# A nanobody at a tryptophan-centered site

A tryptophan on a helix of the target, a putative bacterial pterin-4-alpha-carbinolamine dehydratase, is the landmark of this site, with several nanobody side chains gathered around its ring. All structures and binding effects described here are computed predictions, with no experiment behind them.

Target sequence: MSKLSERMSKPQPAGTPPLAQAKIDEYLKQVPGWEHRDGAIRKTYSFKNYYETVAFVNMVAWIAHREDHHPEMLMGYNKCQVAWNTHSVGGISMNDFICAAKIESLCLI

Starting nanobody: EVQLVESGGGLVQPGRSLTLSCAASGSIFSDYIDGWYRQAPGKQRELVAAINPSLKMAADSVKGRFTISRDNAKNSIYLQMNSLRPEDTALYYCARVLVFDPNKEYWGQGTQVTVSS

Modelled complex:
Amino acid sequence: MSKLSERMSKPQPAGTPPLAQAKIDEYLKQVPGWEHRDGAIRKTYSFKNYYETVAFVNMVAWIAHREDHHPEMLMGYNKCQVAWNTHSVGGISMNDFICAAKIESLCLI
Amino acid sequence: EVQLVESGGGLVQPGRSLTLSCAASGSIFSDYIDGWYRQAPGKQRELVAAINPSLKMAADSVKGRFTISRDNAKNSIYLQMNSLRPEDTALYYCARVLVFDPNKEYWGQGTQVTVSS
């Protein structure tokens, strides 16, 4: 299996079920700091200031655009929570983990 | 209309350096996100580094070796690649996007980087 961050999100066919909890728990090990809570996988990132926080939100938006899969984001002055789920499956799909892993594969420089 | 043209690729030995350049035309706005992607044979295209006004980010696999920069006056984006490894062999693409407008994502044709003895 290739690393999650190296995979591409795919449209989920109608009727595709969400990932089972055992699979979610397994994939969470591959995205450190992410948690499954309130119907989504979530992580909160911290920054130096508001400008860096907005810049991060825009970088995540580009990842979402490329994957055609979009998160919910809650940003404040120096924090941004990113949350992934998949409405079409009614839960968590592989695409949610792929997108989380793509964010995790990047680091500030 | 925005056009991106990459240059600076080539064949190099492991451990050497290359600088990739991307000349942008048709746009003078500084609020784009600029990035370098690469695609190795048999692999998906992956983001290598990205830059916007307040942040630079790079893939963990190139951290400490690759640096993205841009020169708004020249409308150019650069990727400095040091300590090249065979696994960096790929077609490297420059990309530019304005994230709230899906019609404002632009790609170059790519420049090949081959790292081998």

Numbering is sequential along each chain and follows no antibody scheme. The tryptophan, target Trp62, meets the binder's CDR1 and CDR3 loops and its framework, while CDR2 covers target Met59 and runs alongside the target's C-terminal residues. Each round changes the binder and compares it with the baseline, the best design so far.

## The loops over the target helix

Round 1. What happens with lysine in place of Ala50, isoleucine in place of Val99 and aspartate in place of Glu105? Ala50 in CDR2 touches target Met59. In CDR3, Val99 touches target Asn58, and Glu105 makes a hydrogen bond to target Trp62 and a salt bridge to target Arg66.

Result: The variant is expected to be a far weaker binder, and has no reliable pose. Burying a long, charged lysine against methionine may be costly, but the changes cannot be separated.

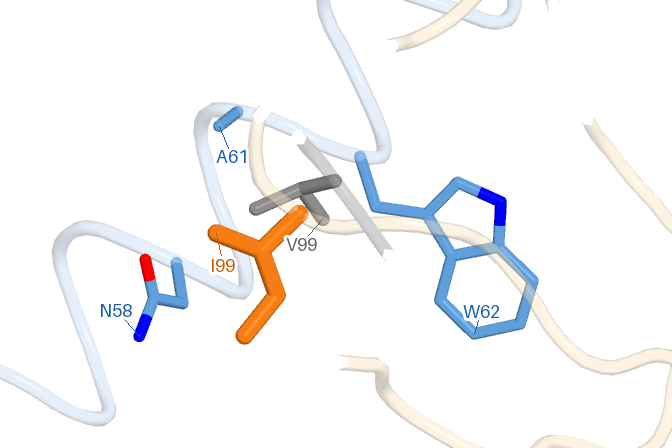
Isoleucine in place of Val99, overlaid on the earlier pose, with the old side chain gray, the new one orange, and target Asn58, Ala61 and Trp62 blue. In every panel, a dashed line is a polar contact in that particular model; the discussion ignores those that don't recur across predictions.

Round 2. What about isoleucine in place of Asp31, leucine in place of Asn52 and aspartate in place of Leu98? Only Asn52, in CDR2, has steady contacts: it hydrogen-bonds to the backbone of target Ala55 and rests against that residue and target Met59.

Result: The calculation strongly disfavors the set. It yields no dependable pose, so contacts cannot explain the loss.

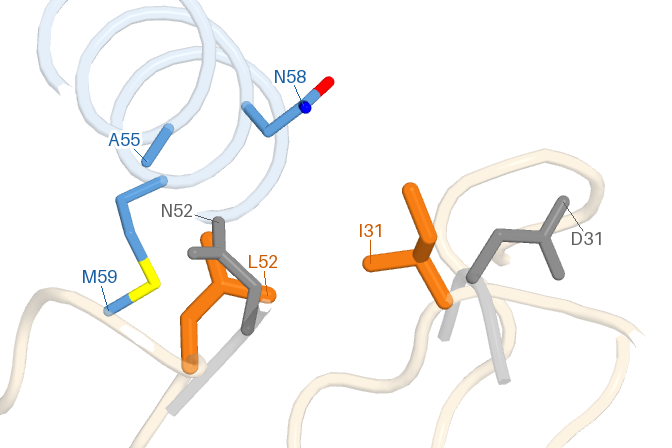
Leucine in place of Asn52 and isoleucine in place of Asp31, with target Ala55, Asn58 and Met59.

Round 3. How does the binder fare with asparagine in place of Asp34, proline in place of Ala50 and isoleucine in place of Glu105? Asp34 in CDR1 grazes target Trp62, Ala50 meets target Met59, and Glu105 bonds to target Trp62 and Arg66.

Result: It is far inferior by the score, and its placement is uncertain. Isoleucine cannot make glutamate's polar bonds and proline may distort the backbone; either could contribute.

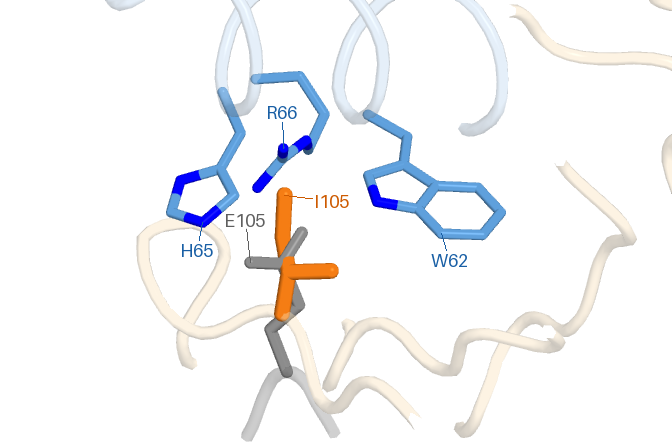
Isoleucine in place of Glu105, overlaid on the earlier pose, with target Trp62, His65 and Arg66.

Round 4. What does methionine in place of Ile33 do? This CDR1 isoleucine lies against target Asn58, Met59 and Trp62.

Result: The modelled interface holds about level, and the baseline stays. Methionine, also nonpolar, reaches the same residues. Binder Glu105 gains a hydrogen bond to target His65, while binder Asn52 loses touch with target Met59.

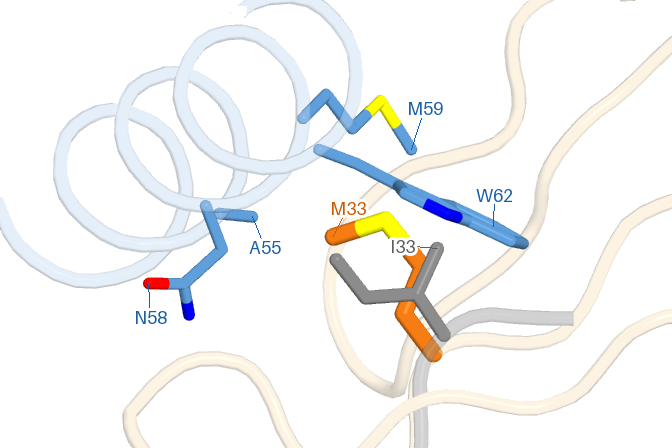
Methionine in place of Ile33, with target Ala55, Asn58, Met59 and Trp62.

Round 5. What follows from leucine in place of Pro102, a CDR3 residue that only brushes target His65?

Result: The modelled interface improves, and this design becomes the baseline. Leu102 lies against target Ala61 and His65, and its backbone hydrogen-bonds to the histidine. The longer nonpolar side chain probably covers more of the helix, while removing proline's ring may free the backbone to bond.

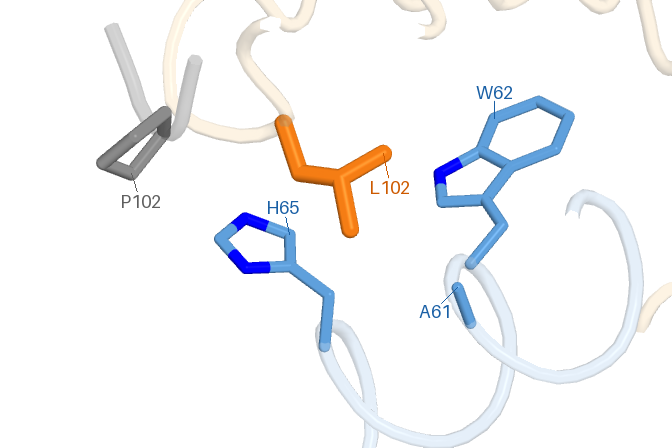
Leucine in place of Pro102, with target Ala61, Trp62 and His65.

Round 6. What comes of threonine in place of Ile33, phenylalanine in place of Ala50 and phenylalanine in place of Arg96? Ile33 touches target Asn58, Met59 and Trp62, Ala50 shares that methionine, and Arg96 in CDR3 scarcely reaches the tryptophan.

Result: Together they are expected to hurt greatly, and no reliable pose emerges. An aromatic ring may not fit alanine's space, although that change is not tested alone.

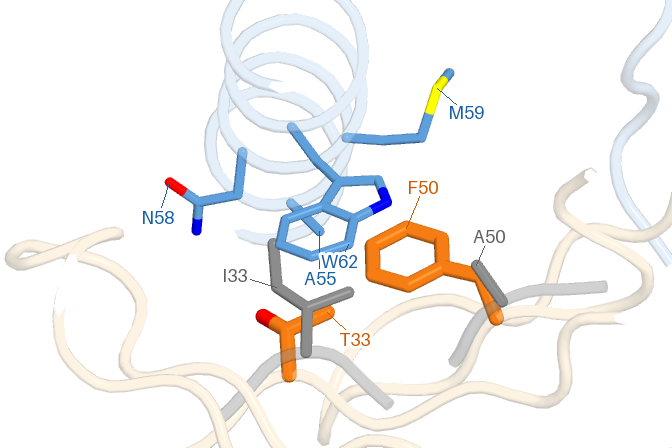
Threonine in place of Ile33 and phenylalanine in place of Ala50, with target Ala55, Asn58, Met59 and Trp62.

## Loop positions off the contact surface

Round 7. Does aspartate in place of Leu98 matter? This CDR3 leucine has no steady contact with the target.

Result: The score is about even, so leucine stays. Aspartate finds no partner either, which probably explains why the added charge is tolerated.

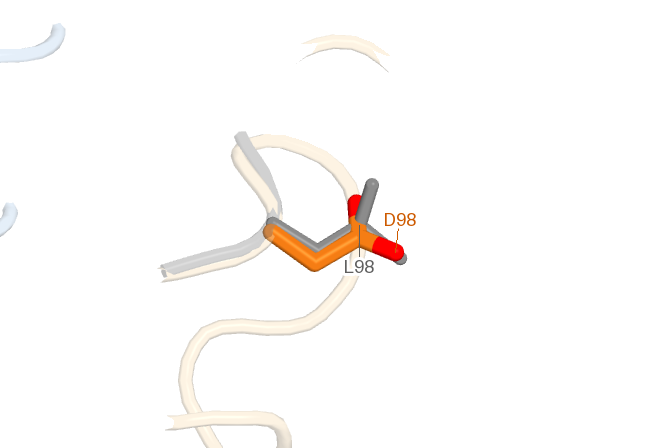
Aspartate in place of Leu98, with no target residue close enough to draw.

Round 8. And aspartate in place of Pro53, a CDR2 residue also without a steady target contact?

Result: The calculation has no real preference, and proline remains. Aspartate stays clear of the target too, and the loop does not seem to need proline's stiffness.

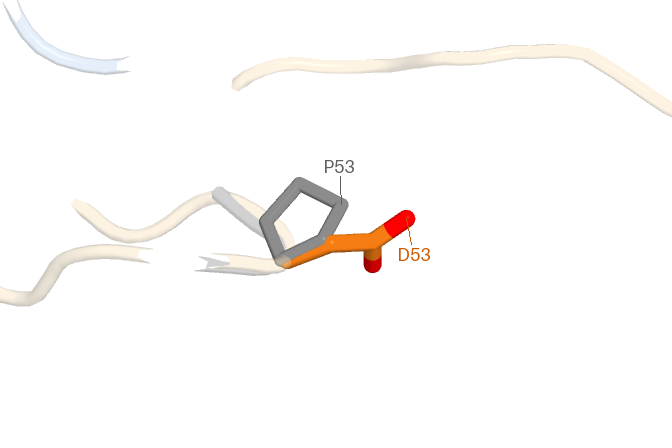
Aspartate in place of Pro53, with no target residue near enough to show.

## Around target Ala55 and Met59

Round 9. What does leucine in place of Asn52 do alone? The asparagine touches target Ala55 and Met59 and hydrogen-bonds to the alanine's backbone.

Result: Predicted binding is about the same, and the baseline stands. Leucine keeps only the contact with target Ala55, while binder Asp60 gains packing against target Ser105. The hydrogen bond thus seems dispensable. With round 7, this points to the Asp31 change or the combination as the trouble in round 2, though that baseline lacked Leu102.

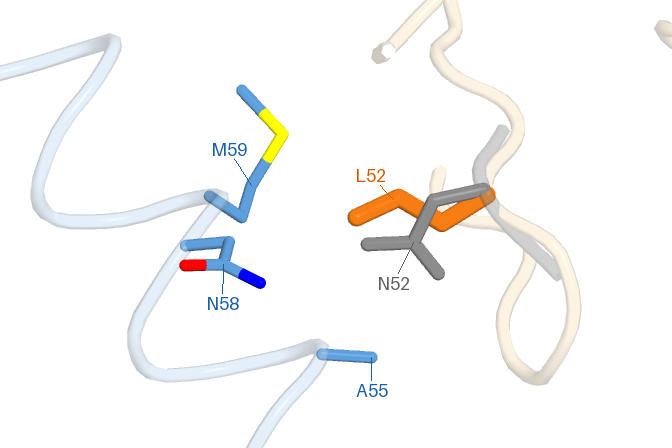
Leucine in place of Asn52, with target Ala55, Asn58 and Met59.

Round 10. How does threonine in place of Ile33 fare alone, where isoleucine spans target Asn58, Met59 and Trp62?

Result: It is expected neither to help nor to hurt, and is not kept. The smaller threonine retains only target Trp62. Binder Ala50 and Asn52 lose target Met59, while binder Asp60 settles against target Ser105. The loss in round 6 therefore probably involves at least one of the phenylalanines.

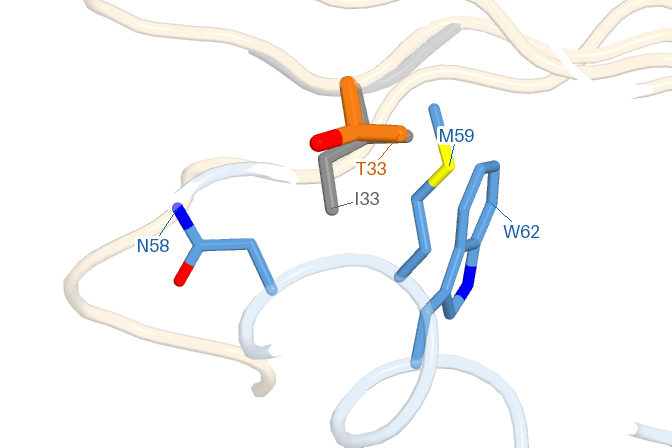
Threonine in place of Ile33, with target Asn58, Met59 and Trp62.

Round 11. What happens with serine in place of Asn52, threonine in place of Leu55 and glycine in place of Arg96? Asn52 meets target Ala55 and Met59, Leu55 in CDR2 nestles among target Glu52, Ala55, Phe56 and Leu108, and Arg96 grazes target Trp62.

Result: The modelled interface deteriorates sharply, leaving no trustworthy pose. Threonine may underfill leucine's largely nonpolar patch, and glycine may loosen CDR3, but neither is isolated.

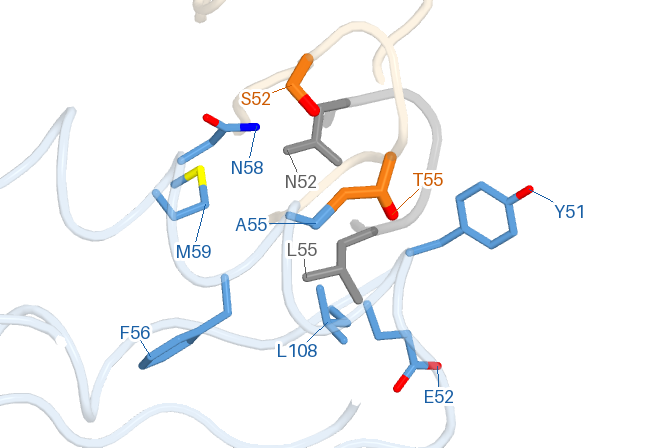
Threonine in place of Leu55 and serine in place of Asn52, with target residues including Glu52, Ala55, Phe56, Met59 and Leu108.

## Around target Trp62 and His65

Round 12. What is the effect of alanine in place of Phe100, a CDR3 residue with no steady target contact?

Result: The change is favored by the calculation and joins Leu102 in the baseline. Alanine makes no steady contact either, so contacts do not explain the gain. Perhaps the loop settles more easily without the bulky ring.

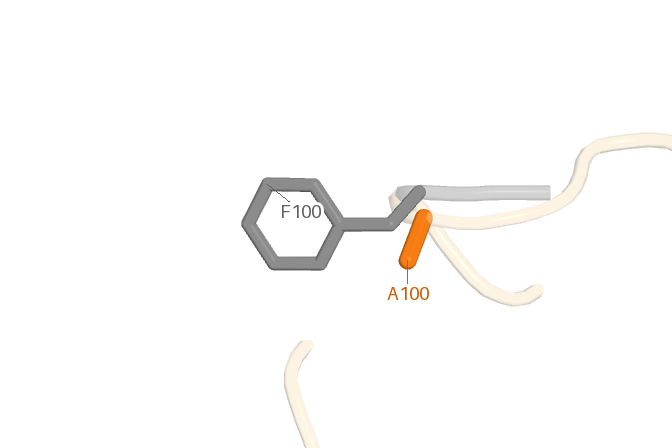
Alanine in place of Phe100, with no target residue close enough to draw.

Round 13. What about serine in place of Asn103, which skims target His65 from CDR3?

Result: The two designs are roughly tied by the score, and asparagine stays. Serine skims the histidine just as lightly, suggesting that either small polar residue suits this edge.

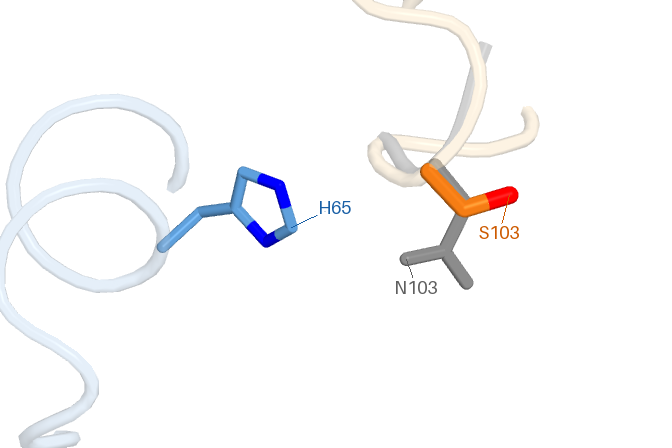
Serine in place of Asn103, with target His65.

Round 14. How does glutamate in place of Asp34 fare, where the aspartate only grazes target Trp62?

Result: This variant is expected to be a weaker binder. Glutamate still hardly reaches the ring, while binder Leu55 gains target Met59 and binder Ser54 loses target Glu52. The charge is unchanged, so the extra length may be disturbing the neighboring loop.

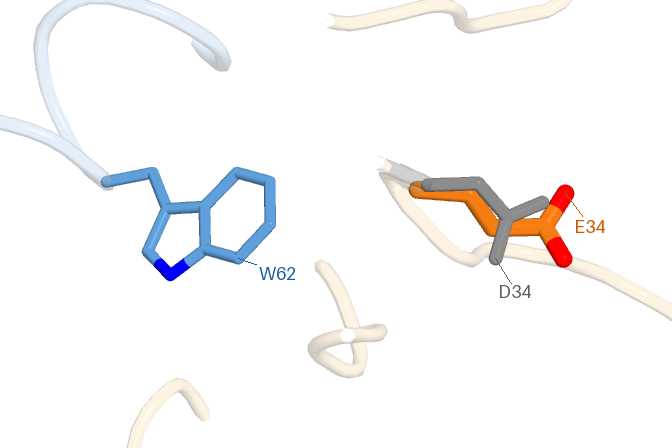
Glutamate in place of Asp34, with target Trp62.

Round 15. What does serine in place of Leu102 do? The leucine covers target Ala61 and His65, and its backbone bonds to the histidine.

Result: Serine is heavily disfavored by the calculation, and the binder cannot be placed with confidence. Even proline allowed a pose in the starting design, so serine may suffer from offering neither leucine's nonpolar bulk nor proline's rigidity.

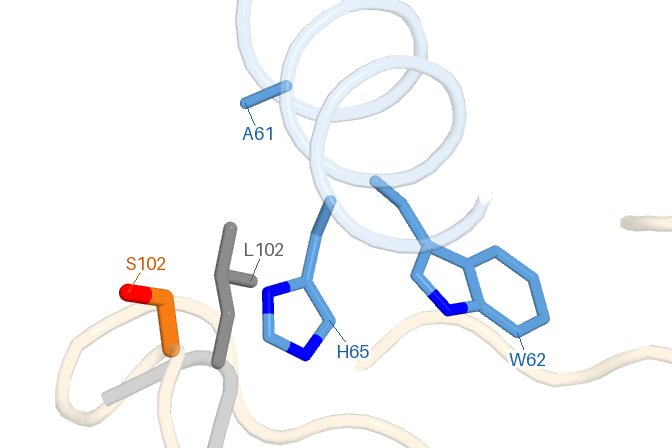
Serine in place of Leu102, with target Ala61, Trp62 and His65.

## The target strand and the helix beside it

Round 16. What comes of arginine in place of Ala58? This CDR2 alanine forms a backbone-to-backbone hydrogen bond with target Cys107 and touches target Ile109.

Result: The variant is inferior by the score. Arginine preserves both interactions, but binder Met57 loses target Cys107 as binder Leu55 gains target Met59. A long, charged side chain may sit poorly beside this nonpolar stretch.

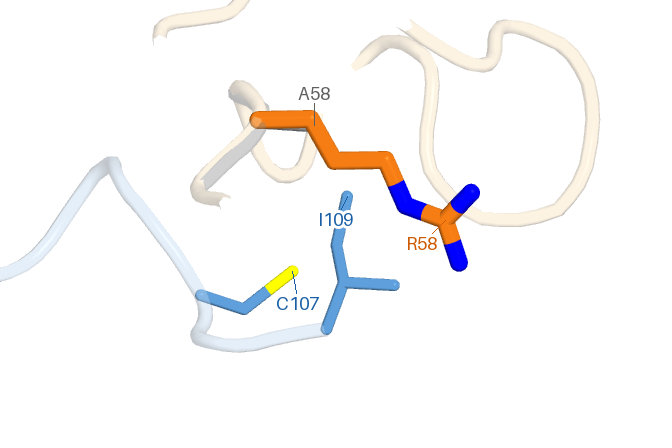
Arginine in place of Ala58, with target Cys107 and Ile109.

Round 17. And asparagine in place of Ile33, which in this baseline touches target Asn58 and Trp62?

Result: Expected binding hardly shifts, so isoleucine remains. Asparagine keeps both contacts and adds a hydrogen bond to the backbone of target Asn58. That bond may only repay the cost of taking an amide out of water.

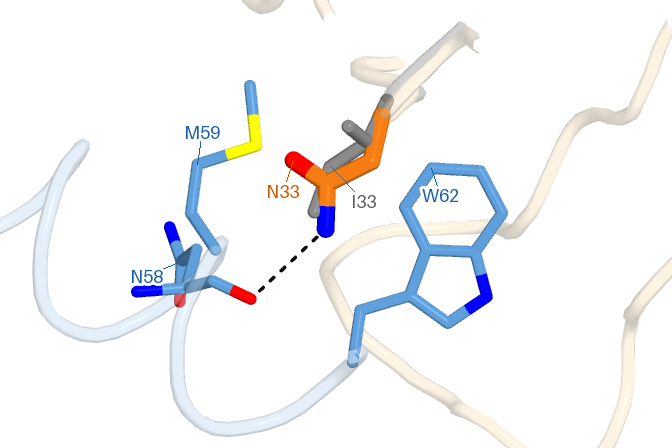
Asparagine in place of Ile33, with target Asn58, Met59 and Trp62.

Round 18. What happens with valine in place of Ile51, asparagine in place of Ser54 and threonine in place of Val99? In CDR2, Ile51 brushes target Met59 and Ser54 touches target Tyr51 and Glu52. Val99 rests on target Asn58.

Result: The set is expected to help, and all three changes enter the baseline. Val51 and Thr99 keep their predecessors' contacts, Asn54 retains only target Tyr51, and binder Leu55 gains target Met59. Threonine's hydroxyl may suit the polar target Asn58, but no single change can be credited. The added Leu55 contact is not explanation enough, since it also appears in rounds 14 and 16.

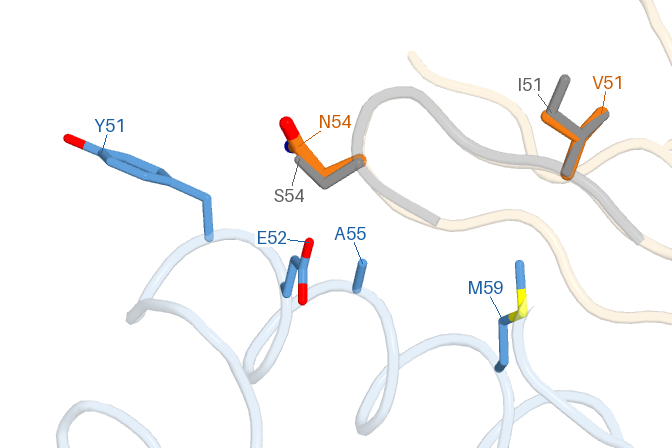
Asparagine in place of Ser54 and valine in place of Ile51, with target Tyr51, Glu52, Ala55 and Met59.

Round 19. What about valine in place of Ala58, tryptophan in place of Leu102 and threonine in place of Glu105? Ala58 adjoins target Cys107 and Ile109, Leu102 covers target Ala61 and His65, and Glu105 bonds to target Trp62 and Arg66.

Result: A much weaker binder is expected, with no dependable pose, and the baseline stands. Tryptophan may be too bulky, and threonine cannot form the salt bridge, but each change's share is unknown.

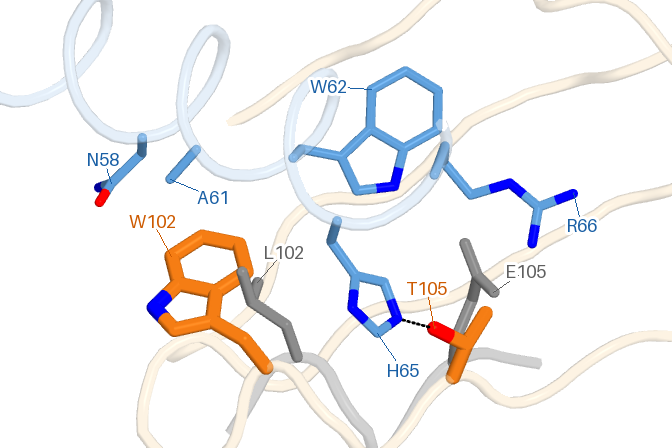
Tryptophan in place of Leu102 and threonine in place of Glu105, with target Asn58, Ala61, Trp62, His65 and Arg66.

## The whole interface

The best design is that of round 18, far superior to the start by the score. It carries valine in place of Ile51, asparagine in place of Ser54, threonine in place of Val99, alanine in place of Phe100 and leucine in place of Pro102, and its interface is predicted with confidence.

Final nanobody: EVQLVESGGGLVQPGRSLTLSCAASGSIFSDYIDGWYRQAPGKQRELVAAVNPNLKMAADSVKGRFTISRDNAKNSIYLQMNSLRPEDTALYYCARVLTADLNKEYWGQGTQVTVSS

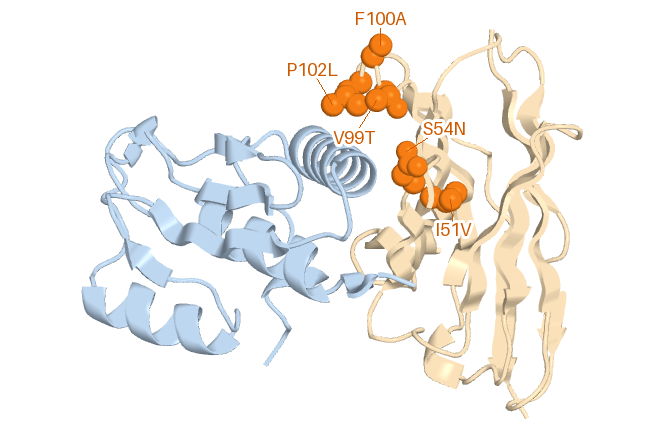
The whole final complex, with the target pale blue, the binder pale orange and the side chains that differ from the start as orange spheres.

Along the helix, the predictions favor a binder that surrounds target Trp62 with largely nonpolar side chains, here Ile33, Tyr37, Ala95 and Val97, while binder Glu105 bonds to that ring and to target Arg66. The clearest single preference is leucine at binder position 102, over target Ala61 and His65. Alanine is preferred to phenylalanine at position 100, and Val51, Asn54 and Thr99 are favored as a group. Binder position 33 also accepts methionine, threonine or asparagine, and positions 52, 53, 98 and 103 tolerate the single changes tried.

Toward the strand, the favored design keeps binder Leu55 and Met57 on the nonpolar patch around target Met59 and Leu108. Binder Lys56, Ala58 and Asp60 make backbone hydrogen bonds with target Ile109, Cys107 and Ser105, respectively.

The predictions advise against serine at binder position 102, arginine at 58 and glutamate at 34. They also suggest keeping the small Ala50, the nonpolar Leu55, Arg96 and the long, acidic Glu105, though less firmly, since these are only ever replaced alongside other changes.